# Side-chain swaps in a minibinder against a host attachment protein

A small helical alanine stands out in this site on a host attachment protein from Alphaproteobacteria, because side chains from the first and third helices of a 94-residue minibinder converged on it. The target sequence may represent a single domain of the protein.

Target: MKPIRTLVVVAGEESARFFLNEGVGKGLRALCDLSARQFSDAKVDYSDRPGRQTGGPGGTARHGFDPHDSVDEQERARFARRVTEALDQEWAEARPDRLVVAAPAKMLGLLRGLIRGAPAAALHADLAKDLVNVPVHDLPGHFADVLPL

Starting binder: SEELEEYKEEMIEVFRENYEDGLEEYVEYLRLNGVSEETIEEVARRMQAVYEELLREFEDDEDPEDEEEVLEFLQALNRKLVDEMLAIVREYLQ

Predicted complex (target, then binder):
């Protein structure tokens, strides 16, 4: 009887952590980490760039003035796609039996819409929780409601 | 369509496999925590009843519009199955 192997994805708004559980009580083995910042080029310090006057003419927007919601939603959607791409890669490489996902509610909703195919069909459980900053030794307790790690 | 019906039958098989994997794991968890085999048999019977009710819901679902709806329904039923199985597990663990 081989243990059930579970890919565990912990995603937040700006980072995600991937783990493999290899059976009851075996805890979590780290696979990879993602950060939204790593999808920008590595920051190159061009140093000595005094403040630029970026005043120029104002924008020509003719719509209502609340762009922040749209920008946050776009960034969340972009990161959700990158998390899903990494998930598909880890799924193919680790070949687990099941998937578990923890993420804040809005990120989780996006991930549910993006995860397709065999990983989606093998989704054992999800948690609407932001656990990205929880130390790995404390993570099993947070999953006790869905999986005995 | 017949193709969509076949997809639904495949997803029902996936639902069964998900249940069987979960049952095996929760039974092992209970055993490792010192729960007697007699009690584990009772737990398994209760979990089987939950699974069978949800399977009936899956089988009785009106014709879905496409494969995405079938998959979403599978995921919803699997979430409910896991929630109910864990509720049963908690009755026997402190």
């Amino acid at each position: 009887m081989k243990p059930i192997r579970t890919l565990v994805v912990v995603a937040g708004e700006e980072s995600a952590r991937f783990f493999l559980n290899e059976g009851v009580g075996k805890g979590l083995r780290a696979l990879c980490d993602l950060s939204a910042r790593q999808f920008s080029d590595a920051k190159v310090d061009y140093s000595d760039r005094p403040g630029r006057q970026t005043g120029g003419p104002g924008g020509t927007a003719r719509h209502g003035f609340d762009p922040h919601d749209s920008v946050d939603e776009q960034e969340r959607a972009r990161f959700a796609r990158r998390v899903t791409e990494a998930l598909d890669q880890e799924w193919a490489e680790a070949r687990p039996d099941r998937l578990v996902v923890a993420a804040p509610a809005k990120m989780l909703g996006l991930l549910r819409g993006l995860i397709r195919g065999a990983p989606a069909a093998a989704l054992h459980a999800d948690l609407a929780k932001d656990l990205v900053n929880v130390p790995v030794h404390d993570l099993p307790g947070h999953f006790a409601d869905v999986l005995p790690l | 369509s017949e193709e969509l019906e076949e997809y639904k039958e495949e997803m029902i098989e996936v639902f069964r496999e998900n249940y069987e994997d979960g049952l095996e794991e929760y039974v092992e968890y209970l055993r490792l925590n010192g729960v007697s085999e007699e009690t584990i048999e009772e737990v398994a019977r209760r979990m089987q009843a939950v699974y069978e009710e949800l399977l009936r819901e899956f089988e009785d679902d009106e014709d879905p519009e496409d494969e995405e709806e079938v998959l979403e329904f599978l995921q919803a039923l699997n979430r409910k199955l896991v929630d109910e199985m864990l509720a049963i597990v908690r009755e026997y663990l402190q």

All structures and binding effects here were computed rather than measured, so experiments might disagree. Each candidate carried one swap in the binder and was compared with the baseline, the best design up to that point.

## N18G

With N18G, the binder was predicted to bind the target much less tightly. N18, on helix 1, had hydrogen-bonded to the backbone of the target's alanine, A121. Glycine has no side chain to make that bond and also tends to weaken helices. Either could explain why the candidate could not be placed reliably on the target.

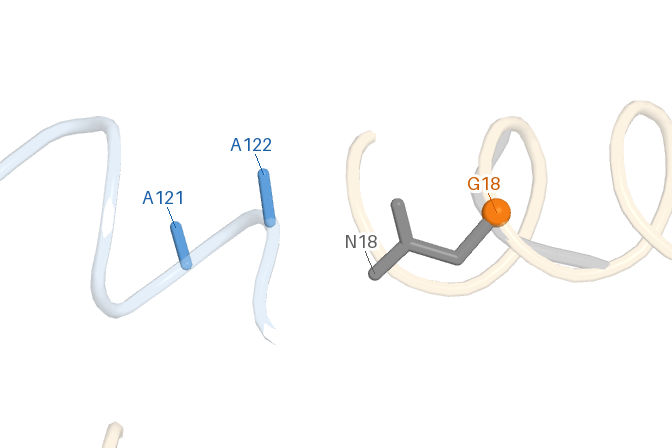
N18G overlaid on the baseline's pose, with the old side chain in gray, the new residue in orange and target residues A121 and A122 in blue. Throughout, dashed lines are the polar contacts of just the one model drawn; the discussion ignores those that don't recur across predictions.

## L86A

In the prediction, L86A seemed highly unfavorable to binding. L86, on helix 3, had rested against the target's loop residues D145 and V146. The candidate had no dependable binding arrangement, perhaps because alanine was too short to cover that surface.

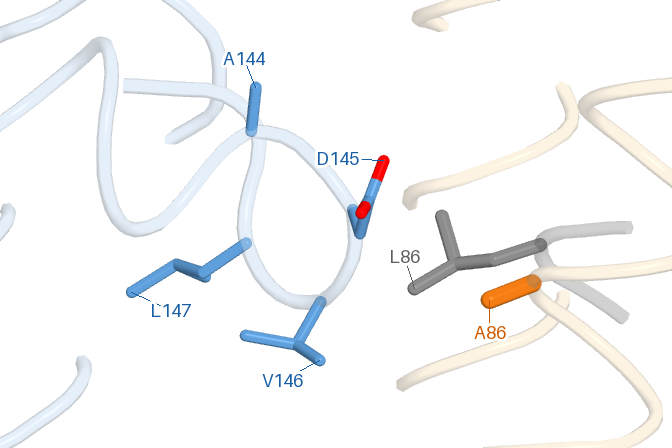
L86A beside target residues A144, D145, V146 and L147.

## Y29A

For the Y29A variant, expected binding was far weaker than the baseline's. The helix 1 tyrosine had lain against target V24 and P148, both nonpolar partners suited to an aromatic ring. Removing the ring probably gave up that fit, and the modelled complex became uncertain.

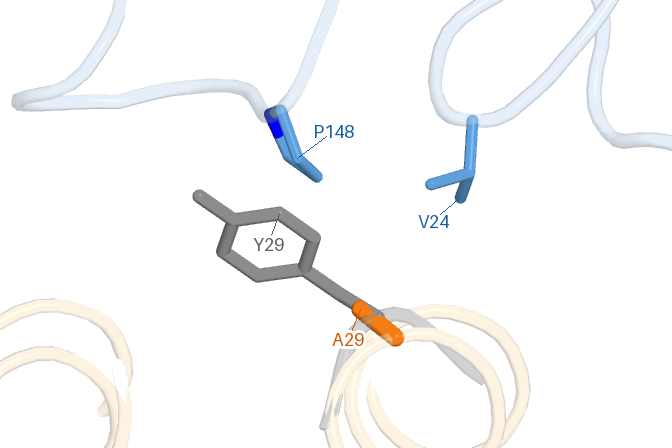
Y29A overlaid on the baseline's pose, near target V24 and P148.

## L74F

The L74F variant's predicted grip was much looser than before. L74, on helix 3, had touched target A121. Phenylalanine is also hydrophobic, but its larger, rigid ring may not have fitted there, and no convincing complex emerged.

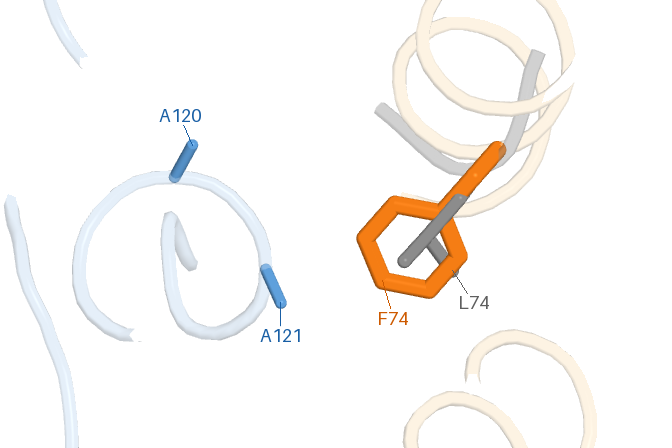
L74F overlaid on the baseline's pose, near target A120 and A121.

## L74I

The computed effect of L74I was that binding got much weaker. Isoleucine matches leucine in size but branches closer to the backbone. Its position against target A121 could not be established, which suggested that shape mattered here as well as bulk.

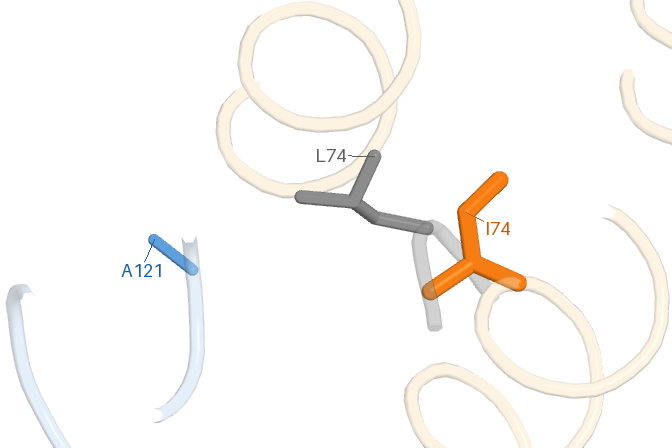
L74I beside target A121.

## L86Y

With L86Y, the modelled binder appeared to hold the target far less tightly. A large ring with a polar tip replaced the leucine against target D145 and V146, leaving the binding arrangement unresolved. Together with the alanine result, this implied a preference for a medium-sized nonpolar side chain.

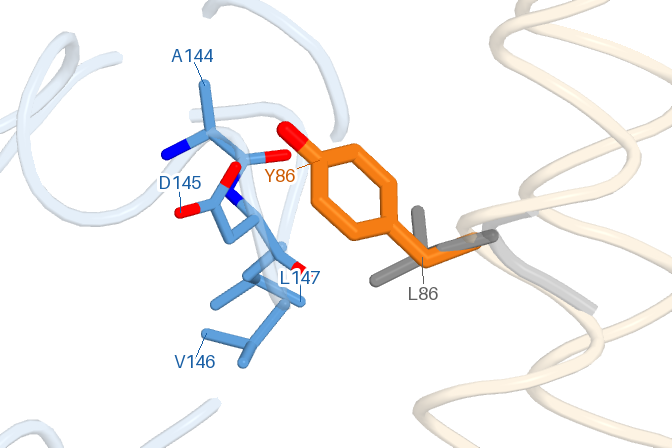
L86Y overlaid on the baseline's pose, near target A144, D145, V146 and L147.

## M11L

Placed in the baseline, M11L was predicted to be very unfavorable to binding. M11, on helix 1, had only grazed target A121, yet the candidate had no trustworthy placement. So faint a contact does not explain the loss, though methionine may have supported the binder's own packing.

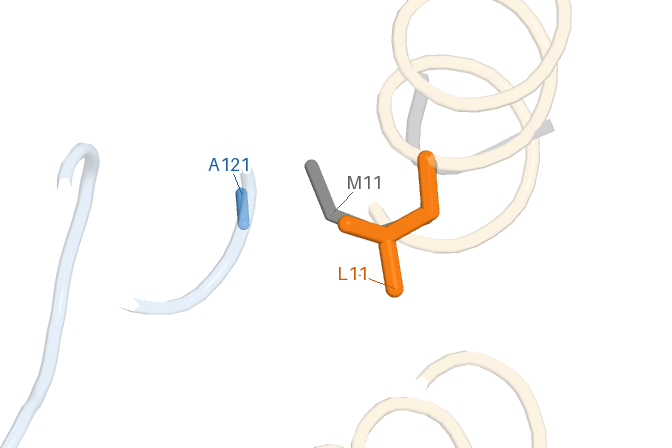
M11L overlaid on the baseline's pose, near target A121.

## D21H

Binding for the D21H variant was expected to fall far below the baseline's. D21, on helix 1, had sat against target I4. Histidine exchanged a small acid for a bulkier, mostly neutral ring that may have been hard to accommodate, and the complex was left in doubt.

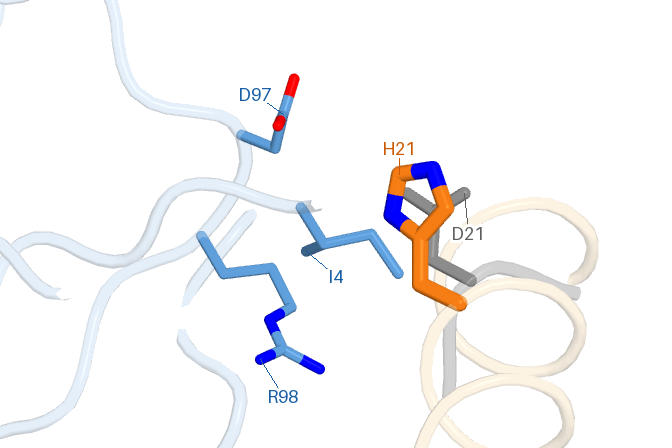
D21H beside target I4, D97 and R98.

## D21S

The D21S variant's computed grip was looser than the baseline's. Serine still touched target I4, as aspartate had, so the contacts do not account for the decline. Its small size may explain why it was less disruptive than histidine.

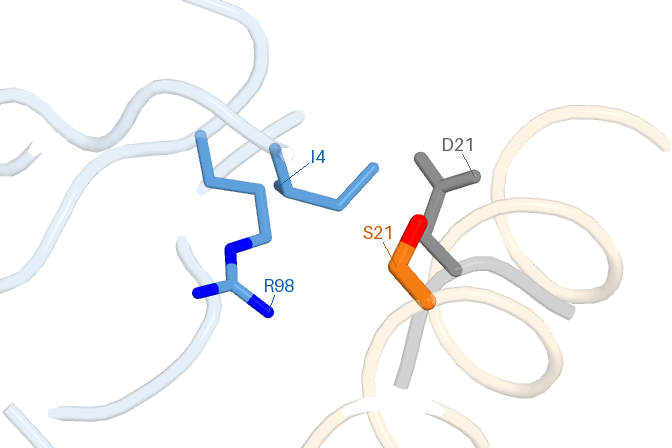
D21S beside target I4 and R98.

## L74G

The likely effect of L74G, as modelled, was much weaker binding. Glycine removed the side chain that had met target A121 and may have loosened helix 3, and no reliable complex was found. Larger, differently branched and absent side chains had now all fared poorly, pointing to a close fit for leucine.

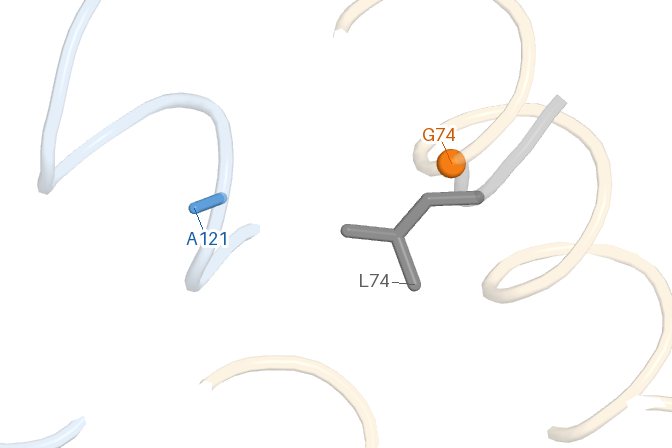
L74G beside target A121.

## E25N

With E25N, the binder was predicted to bind far less tightly. E25, on helix 1, had formed a salt bridge with target R98 while lying against target V24 and P148. Asparagine is shorter, uncharged and offers little nonpolar surface. The candidate could not be positioned with confidence, so the property responsible remained unclear.

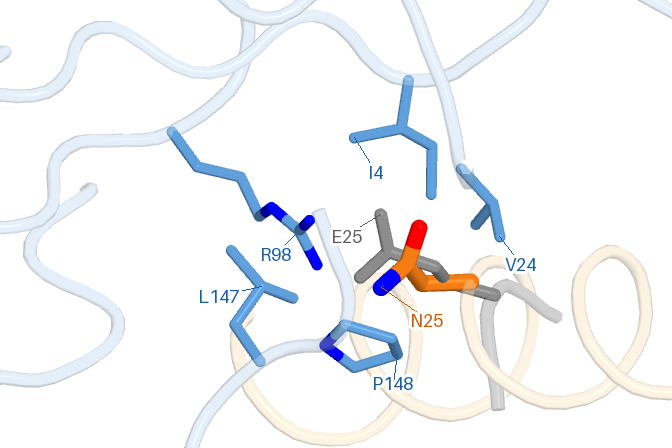
E25N beside target I4, V24, R98, L147 and P148.

## E24Q

In the prediction, E24Q seemed favorable to binding. The binder's E24, on helix 1, had merely brushed target M1. Glutamine settled against target M1 and I4 and hydrogen-bonded to the backbone of K2. Its amide can donate a hydrogen bond, which a charged glutamate cannot, and this plausibly suited the exposed start of the target chain. Although binder R79 lost its hydrogen bond to the backbone of target D126, this candidate became the baseline.

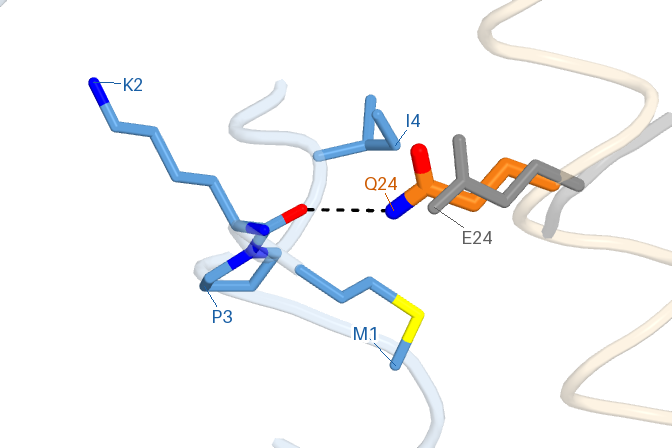
E24Q beside target M1, K2, P3 and I4.

## D21E

For the D21E variant, expected binding was much weaker than the new baseline's. D21 had touched target I4 while lying near the like-charged target D97. Glutamate's extra carbon may have caused crowding or brought the acids closer, and the binding arrangement was uncertain. Keeping the charge was evidently not enough.

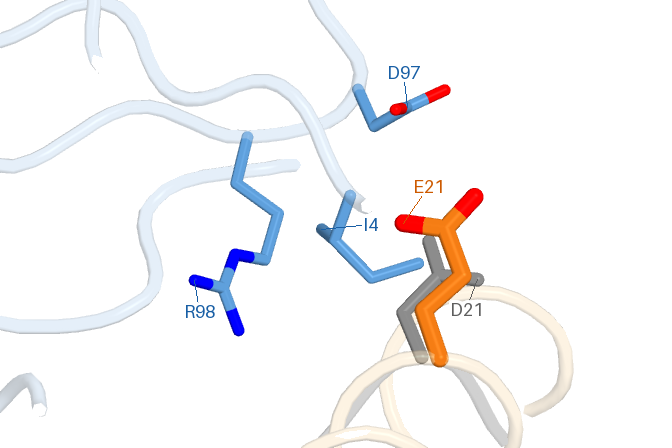
D21E overlaid on the baseline's pose, near target I4, D97 and R98.

## E25T

The E25T variant's predicted grip was far tighter than before. Threonine kept glutamate's contacts with target V24 and P148, and replaced the salt bridge to target R98 with a hydrogen bond and close packing. A negative charge was therefore not required. Threonine's pairing of a methyl and a hydroxyl probably suited this mixed surface better than asparagine's amide, though asparagine had been tried before E24Q was present. The baseline became E24Q+E25T.

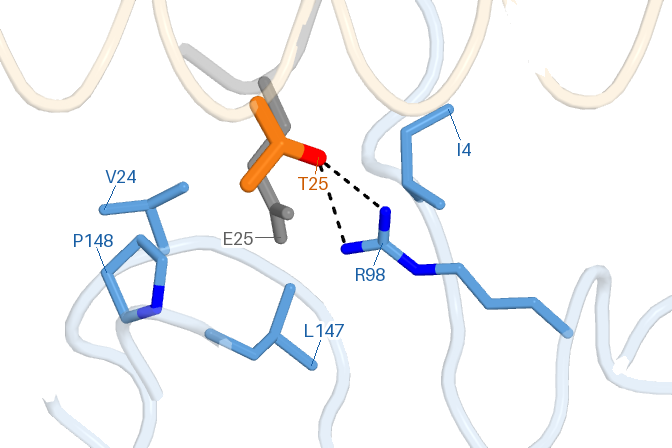
E25T beside target I4, V24, R98, L147 and P148.

## L32Q

The computed effect of L32Q was that binding got much weaker. In this baseline, L32 on helix 1 only skimmed target V24. Glutamine made fuller contact, but binder Y26 lost its packing against target H124. That loss, or a polar amide beside a nonpolar valine, may have outweighed the closer approach.

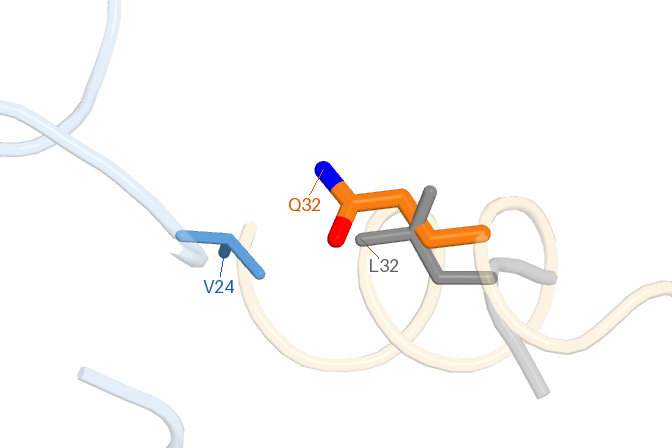
L32Q beside target V24.

## Y29L

With Y29L, the modelled binder appeared to bind much less tightly. Y29 had been resting on target P148, whereas the leucine candidate gave no credible complex. Since alanine had also fared poorly, the proline seemed to call for a broad ring rather than just a nonpolar side chain.

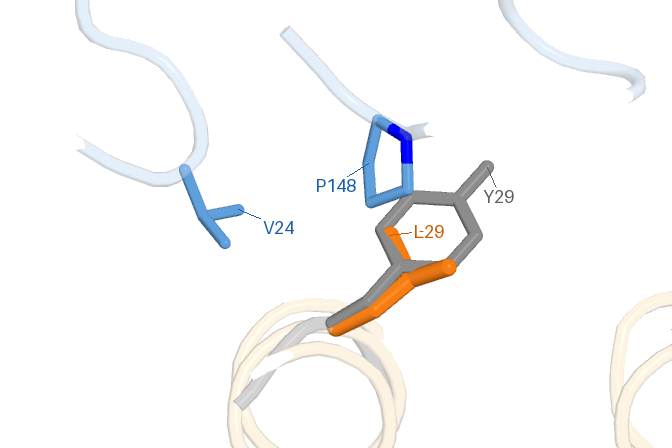
Y29L overlaid on the baseline's pose, near target V24 and P148.

## L71I

L71I was predicted to be strongly unfavorable to binding. L71, on helix 3, had spanned target A120 and A121, but isoleucine reached only A121. Binder V82 gained contact with target V146, while binder Y26 lost both its hydrogen bond and its packing with target H124. The altered branching may have shifted how the whole binder sat.

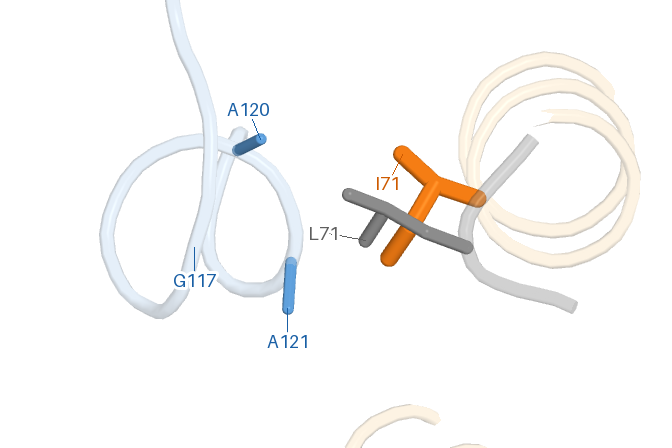
L71I beside target G117, A120 and A121.

## The resulting design

The best design overall was E24Q+E25T. It was predicted to bind far better than the starting binder, with a confidently modelled interface.

Final binder: SEELEEYKEEMIEVFRENYEDGLQTYVEYLRLNGVSEETIEEVARRMQAVYEELLREFEDDEDPEDEEEVLEFLQALNRKLVDEMLAIVREYLQ

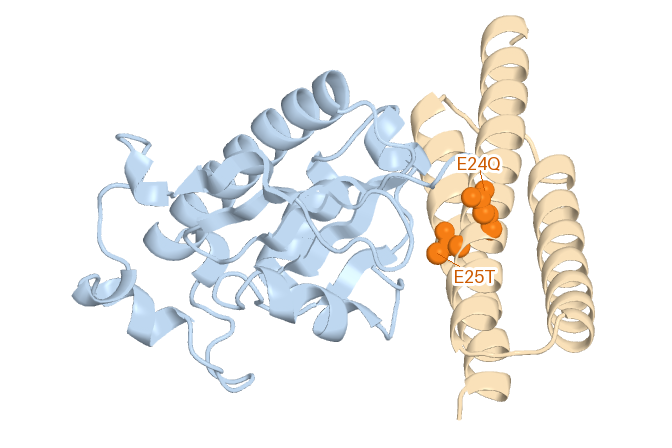
The whole final complex, with the target in pale blue, the binder in pale orange and the side chains changed by E24Q+E25T as orange spheres.

## What this target wants from a binder

Around target A120 and A121, the predictions favored leucines at binder positions 71 and 74, with asparagine at 18 to bond to the backbone. At the target's C-terminal loop, they favored a medium-sized leucine at binder position 86 against D145 and V146, and a tyrosine ring at 29 against P148. Binder Y26 also engaged this loop and target H124, but was never swapped itself.

The predicted gains came from neutral polar side chains on helix 1: glutamine at 24 for the target's N-terminal backbone, and threonine at 25 among target V24, R98 and P148. Aspartate remained the preferred residue at binder position 21, methionine at 11 and leucine at 32.

The predictions argued against stripping interface side chains down to glycine or alanine, putting rings at binder positions 21, 74 or 86, and using asparagine at 25. They also discouraged treating similar residues as interchangeable, since isoleucine for leucine and glutamate for aspartate both brought large computed losses.